# Designing a minibinder against a Drulisvirus IrrE-like domain

The target is the IrrE N-terminal-like domain-containing protein from Drulisvirus.

Target sequence: MKAKHIKVTVPIYGTEMFITSEEEECTRLAKKHCGVRVGHEDYCANGMVVYANDTQIIWLPARASLRTIAHECTHIAMNMCHYKGMLIDTNNQEPFTYLMGYLVYEVERAHKRLNNDN

Starting minibinder: MVEEVKKELESAGKKILKSGSQPEDNYVAAFMYAYEYLSDIKDKLSDDELKSIVESQVEKAREEVKSENSKKLINNLDADEFVKQIRERGQ

All structures and binding effects here, however plausible, are computed rather than measured.

## Helix 2, helix 5 and the tail

The first mutant combines D25W and R89M. Binder D25, in helix 2, grazes target N92 and P95, while R89, in the tail, lies against target Y105 and forms a salt bridge with E106. In the model, association with the target seems to deteriorate sharply. Tryptophan reaches target Y13, K84, M86 and P95, but binder S21 loses its hydrogen bonds to target N91, and methionine cannot keep the salt bridge. Either loss could matter.

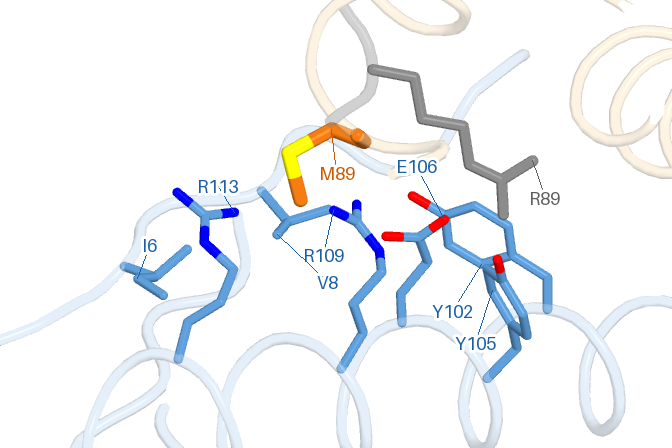
R89M near target Y105, E106 and R109, with the old side chain gray, the new one orange and target residues blue. Dashes in these pictures mark polar contacts in a single prediction; the text follows the consensus of the predictions, so the two can differ.

Next come F82H and Q85D, in helix 5. Binder F82 rests on target I12; Q85 touches target P11 and hydrogen-bonds to the backbone of T9. In silico, the pair should greatly lower affinity. No reliable bound structure emerges, perhaps because both replacements are poor partners for a nonpolar patch.

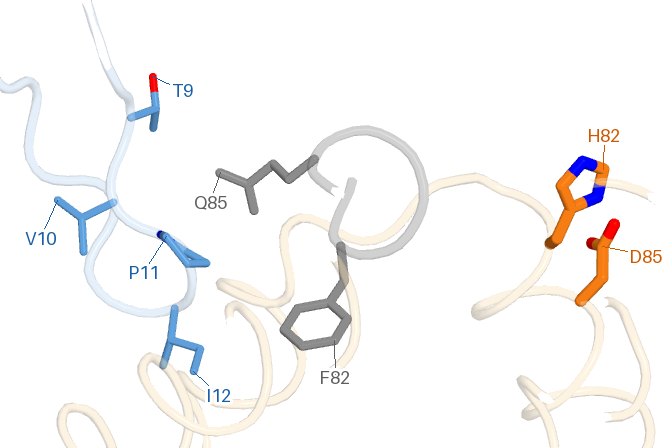
F82H and Q85D, laid onto the earlier design's pose, near target T9 to I12.

D25A trims the lightly engaged aspartate, and L73I changes a helix 4 leucine that contacts target Y13 and M86. This binder is predicted to be a much weaker hit than the running best, still the starting design. Its placement is uncertain, so contacts cannot explain the drop.

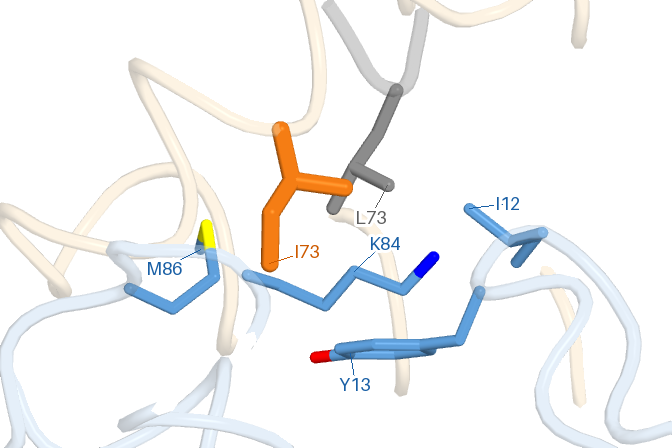
L73I, laid onto the earlier design's pose, near target I12, Y13, K84 and M86.

S19P replaces a serine that brushes target E94, and Q85E charges the glutamine beside target T9 and P11. Should both be made, predicted recognition will deteriorate severely. Proline makes no lasting target contact, and binder S21 loses a hydrogen bond to target N91. Glutamate lacks the amide that can donate to the T9 backbone, though proline may also disturb helix 1.

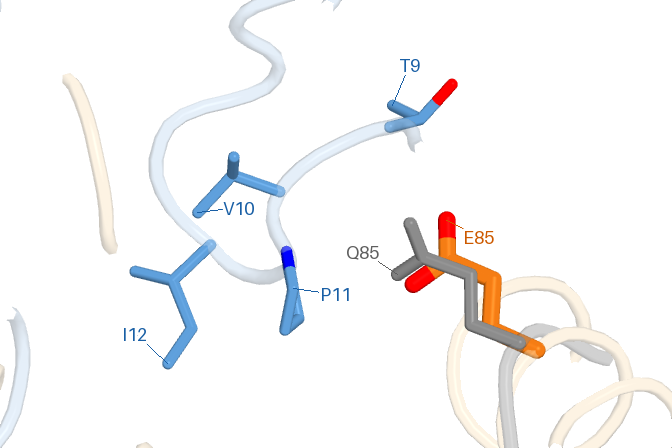
Q85E beside target T9, V10, P11 and I12.

## The loop after helix 1 and the neighboring helices

The next mutant carries Q22D and S70V. Binder Q22 hydrogen-bonds through its backbone to target N92, and S70, in helix 4, only skims target M86. Compared with the running best, the pair is predicted to enhance affinity, and both mutations are carried forward. Aspartate keeps the hydrogen bond and adds contact with N92, while valine still only skims M86. Binder D25 now meets M86, and L73 sits by target K84 and M86 rather than Y13. A snugger loop may help, but neither mutation is tested alone.

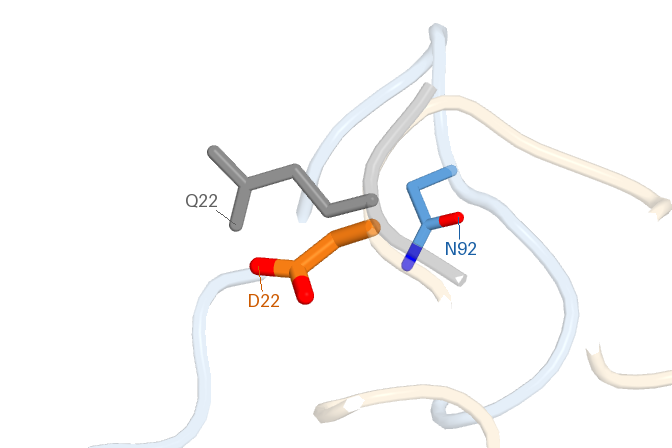
Q22D next to target N92.

I16M and A29M alter an isoleucine touching target Y98 and an alanine nestled against target E94, P95 and Y98. With these, modelled association seems to deteriorate greatly. The methionines keep the same partners, but binder S21 trades its bonds to target N91 and N92 for one to target D89. Added bulk probably displaces the loop.

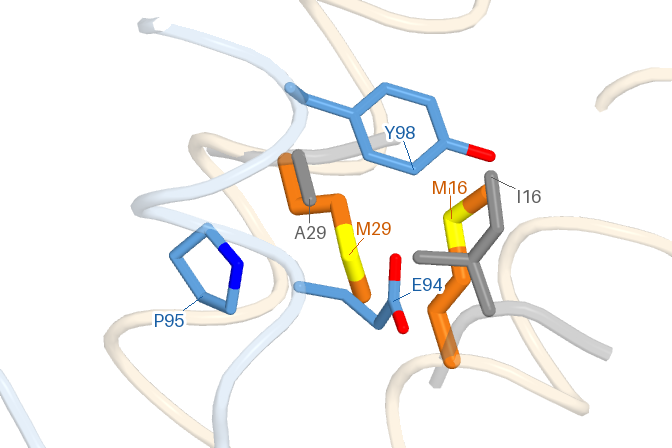
I16M and A29M against target E94, P95 and Y98.

E36Q neutralizes a glutamate at the fringe of target Y102, and L73A shortens the leucine on target K84 and M86. In silico, these should lower affinity drastically. The complex cannot be modelled with confidence; a cavity left by leucine is one plausible cause.

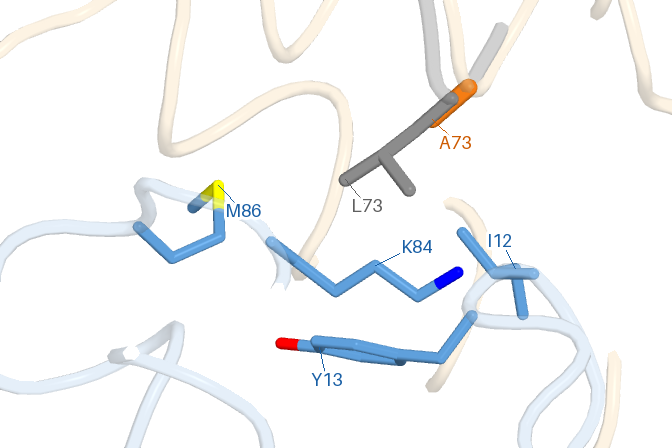
L73A, laid onto the earlier design's pose, near target I12, Y13, K84 and M86.

S21N changes the serine bonded to target N91 and N92, and L73I again replaces the leucine on target K84 and M86. The predicted result is a weaker hit than the running best. Asparagine keeps the backbone bonds but loses the one serine's hydroxyl makes to N91. Isoleucine contacts target I12 and M86, leaving K84. Both sites may be sensitive to shape.

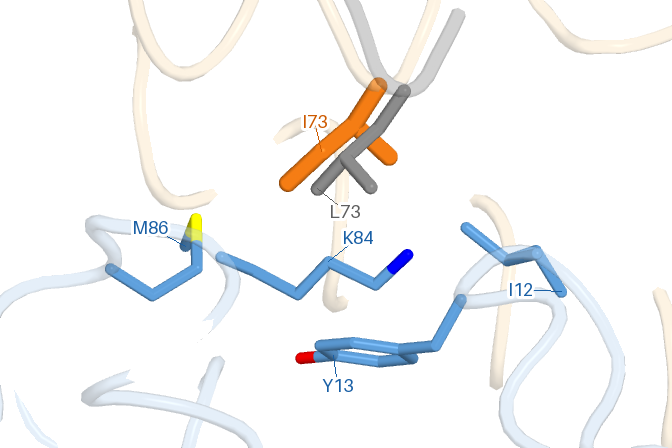
L73I among target I12, Y13, K84 and M86.

## Around the target's P11 and Y105

Q85R and R89K alter the glutamine bonded to the target T9 backbone and the arginine paired with target E106. Should they be made, computed recognition will deteriorate steeply. R85 bonds to T9 itself rather than its backbone, and it and binder M32 lose contact with target P11. Lysine touches target Y105 without the salt bridge, suggesting that charge alone cannot reproduce arginine's fit.

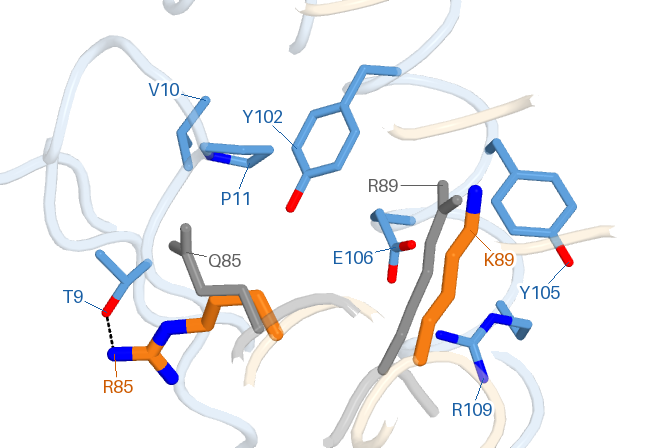
Q85R and R89K with target T9, P11, Y105 and E106.

D25A returns with R89F, replacing the aspartate on target M86 and the arginine on target Y105 and E106. Relative to the running best, the pair is predicted to preserve affinity, and it is not adopted. Alanine makes only glancing contacts, while phenylalanine spreads across target Y102, Y105 and E106. The salt bridge is therefore dispensable here, perhaps because aromatic packing compensates.

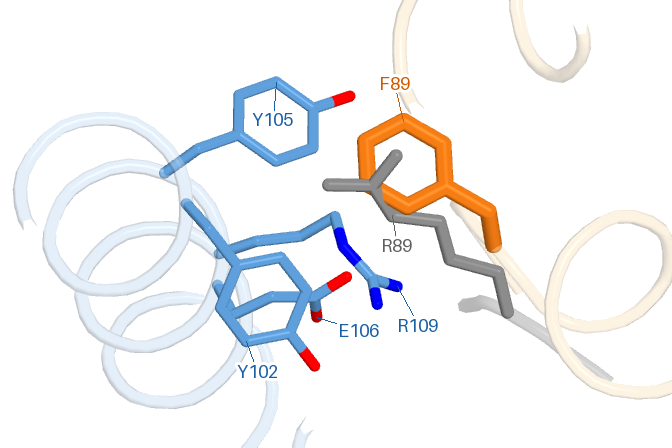
R89F beside target Y102, Y105, E106 and R109.

I16N and Y35Q replace the isoleucine on target Y98 and the tyrosine on target P11 and Y102. Predicted association seems to deteriorate badly. No trustworthy arrangement of the complex is found. Amides likely make poor substitutes for the nonpolar surfaces that covered these rings.

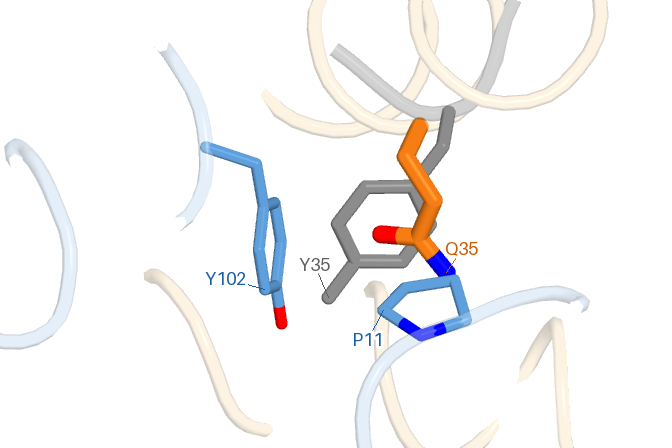
Y35Q near target P11 and Y102.

D25F and L73M change residues that both touch target M86, with L73 also meeting target K84. In silico, they should lower affinity. Phenylalanine contacts target G85, M86 and P95, while methionine shifts to target I12 and Y13. Binder V28 loses M86, M32 loses target P11, and S21 loses a bond to target N91, so the new packing may come at its neighbors' expense.

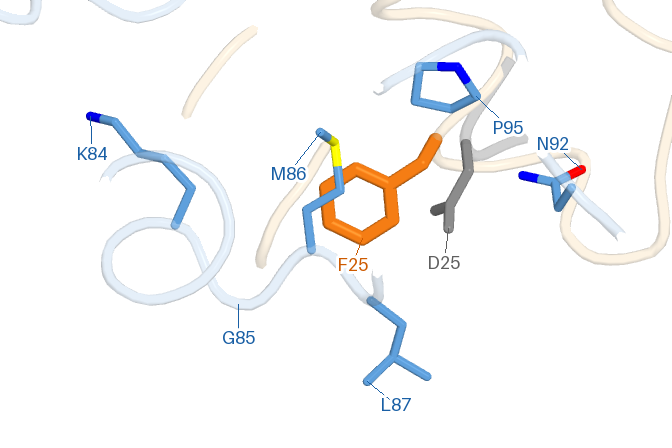
D25F near target G85, M86 and P95.

R89D reverses the charge facing target E106, and Q91E alters the terminal glutamine, which grazes target R113. This mutant is a weaker predicted hit than the running best. Binder D89 forms a salt bridge with target R109 but sits near the like charge of E106 and leaves Y105. Binder E91 finds no stable partner. The new ion pair apparently fails to repay these costs.

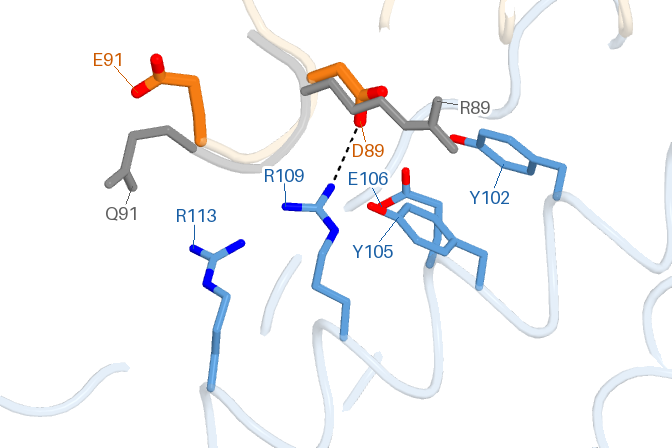
R89D and Q91E near target Y105, E106, R109 and R113.

## Around the target's N92 and I12

D22K reverses the charge beside target N92, and L73D introduces an acid against target K84 and M86. Should both be made, recognition is expected to deteriorate greatly. The model settles on no dependable complex. Burying a carboxylate in place of leucine is probably costly, although lysine may contribute.

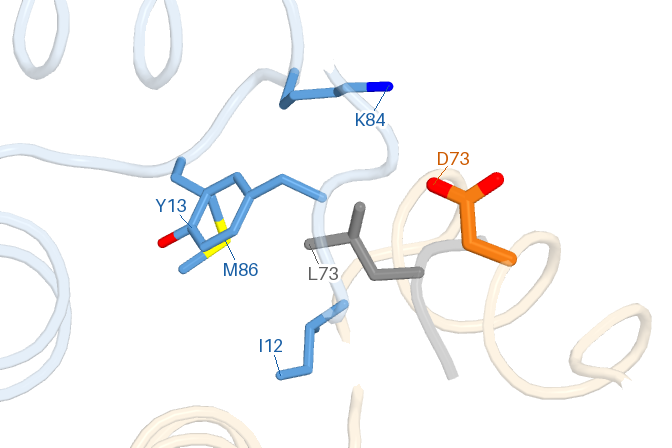
L73D, laid onto the earlier design's pose, near target I12, Y13, K84 and M86.

N26R and F31I both lie in helix 2, where N26 hydrogen-bonds to target N92 and touches P95, and F31 contacts target I12. Against the running best, they are predicted to reduce affinity substantially. Both keep their partners, and arginine adds target E94. However, binder S21 loses bonds to target N91 and N92, and D22 loses its packing against N92. The larger residue at 26 may crowd the loop.

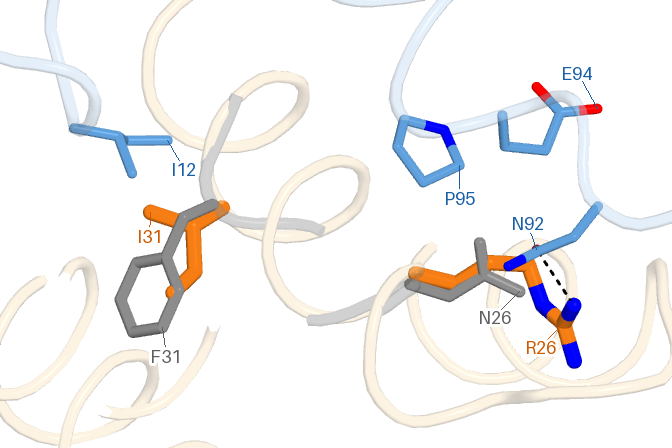
N26R and F31I with target I12, N92, E94 and P95.

D22E lengthens the aspartate on target N92, and R89K again replaces the arginine on target Y105 and E106. Modelled association seems to deteriorate strongly. Glutamate retains aspartate's contacts, but the salt bridge disappears and binder M32 again loses target P11. That recurring pattern casts suspicion on lysine, without isolating it.

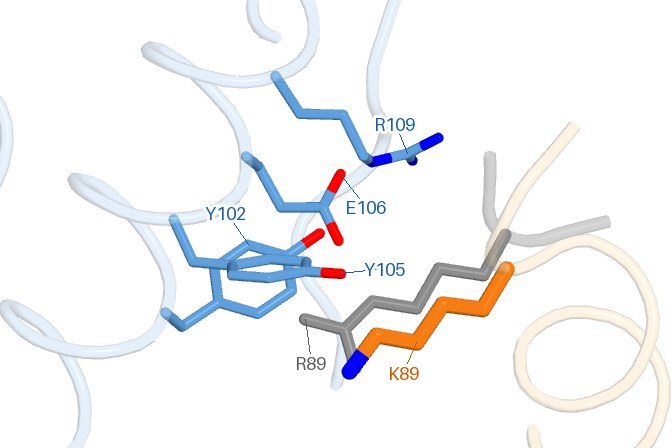
R89K near target Y102, Y105, E106 and R109.

N26H and F31W enlarge the asparagine at target N92 and P95 and the phenylalanine at target I12. In silico, affinity should fall a long way. Histidine keeps the hydrogen bond and adds target E94, and tryptophan stays on I12, but binder S21 loses its bond to N92. As with arginine, crowding at 26 is plausible, though tryptophan may also fit poorly.

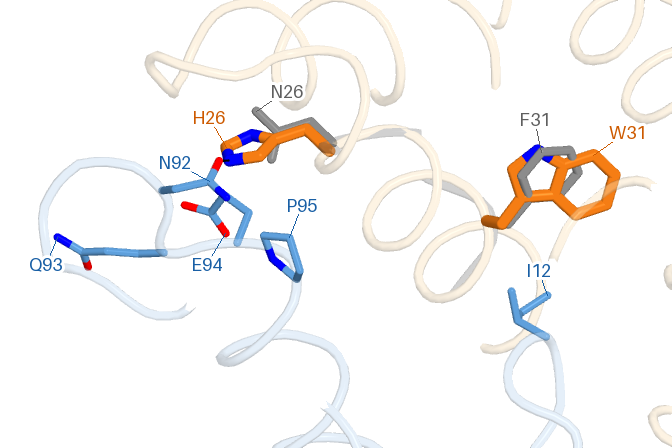
N26H and F31W near target I12, N92, E94 and P95.

## The edges of the interface

F31L changes the phenylalanine on target I12, and G90Y replaces a tail glycine that skims target R109 and R113. This binder is predicted to be a stronger hit and becomes the running best, with both mutations retained. Leucine maintains the I12 contact, while tyrosine lies against target Y105 and R109. An aromatic ring suits both a tyrosine neighbor and arginine's flat cation, making that added surface a likely explanation, though leucine's share is unknown.

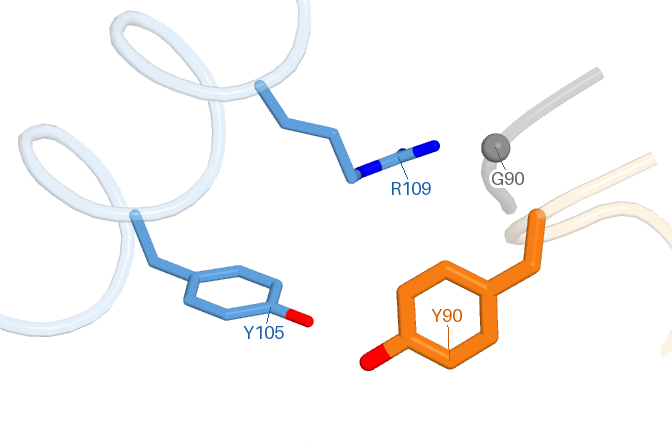
G90Y against target Y105 and R109.

E24D shortens a glutamate with no persistent target contact, and D25L replaces the aspartate on target M86. Should these be made, predicted recognition will continue essentially unaltered, so neither is kept. Binder D24 remains unengaged, while leucine touches target M86, L87 and P95. Extra contacts at this position evidently need not bring a gain.

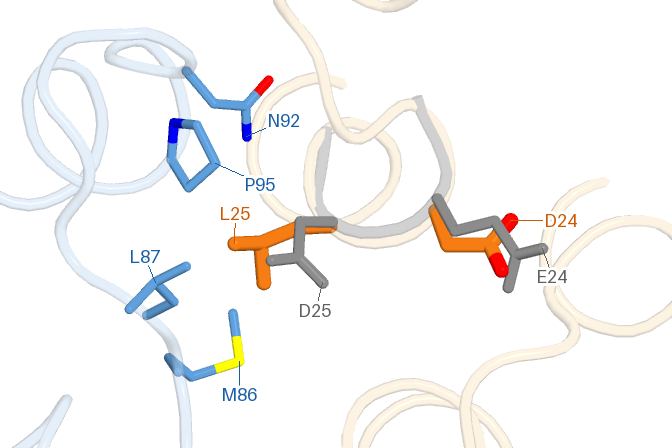
E24D and D25L near target M86, L87, N92 and P95.

## What the target asks of a binder

The best design overall carries Q22D, F31L, S70V and G90Y. It is predicted to bind far better than the starting design, with a confidently modelled interface.

Final sequence: MVEEVKKELESAGKKILKSGSDPEDNYVAALMYAYEYLSDIKDKLSDDELKSIVESQVEKAREEVKSENVKKLINNLDADEFVKQIRERYQ

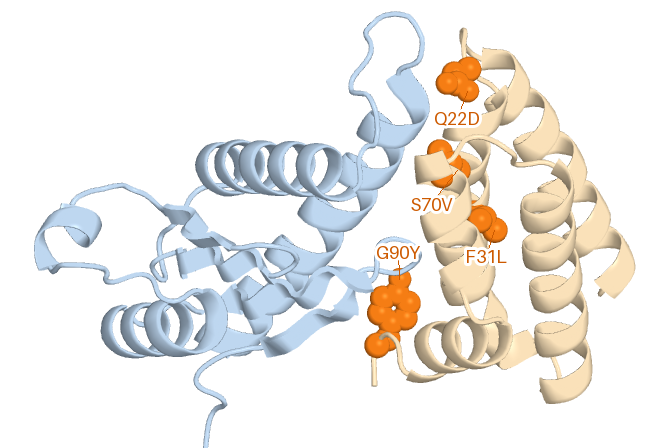
The final complex, with the target pale blue, the binder pale orange and side chains that differ from the start as orange spheres.

Because mutations came in pairs, individual preferences remain inferences. The predictions favor a largely nonpolar center: binder V28, L31, M32, Y35, L77 and F82 cover target P11, I12, Y13 and Y102, while I16, a small A29 and Y33 meet target Y98. Beside target M86, they favor leucine at binder 73, since every mutant replacing it fares worse, and accommodate valine at 70.

At target N91 and N92, they favor compact polar residues: binder S21, D22 and N26. Binder Q85 supplies a donor to the target T9 backbone. Around target Y105, E106 and R109, broad, flat side chains look best, with arginine or possibly phenylalanine at binder 89 and tyrosine at 90.

The predictions argue against polar replacements in the nonpolar center, charge at binder 85, lysine or aspartate at 89, and bulk at 26 or 29. Position 25 tolerates alanine or leucine in some combinations, but both mutants with aromatics there fare worse. New contacts appear most useful when they leave the loop's hydrogen bonds and the central packing intact.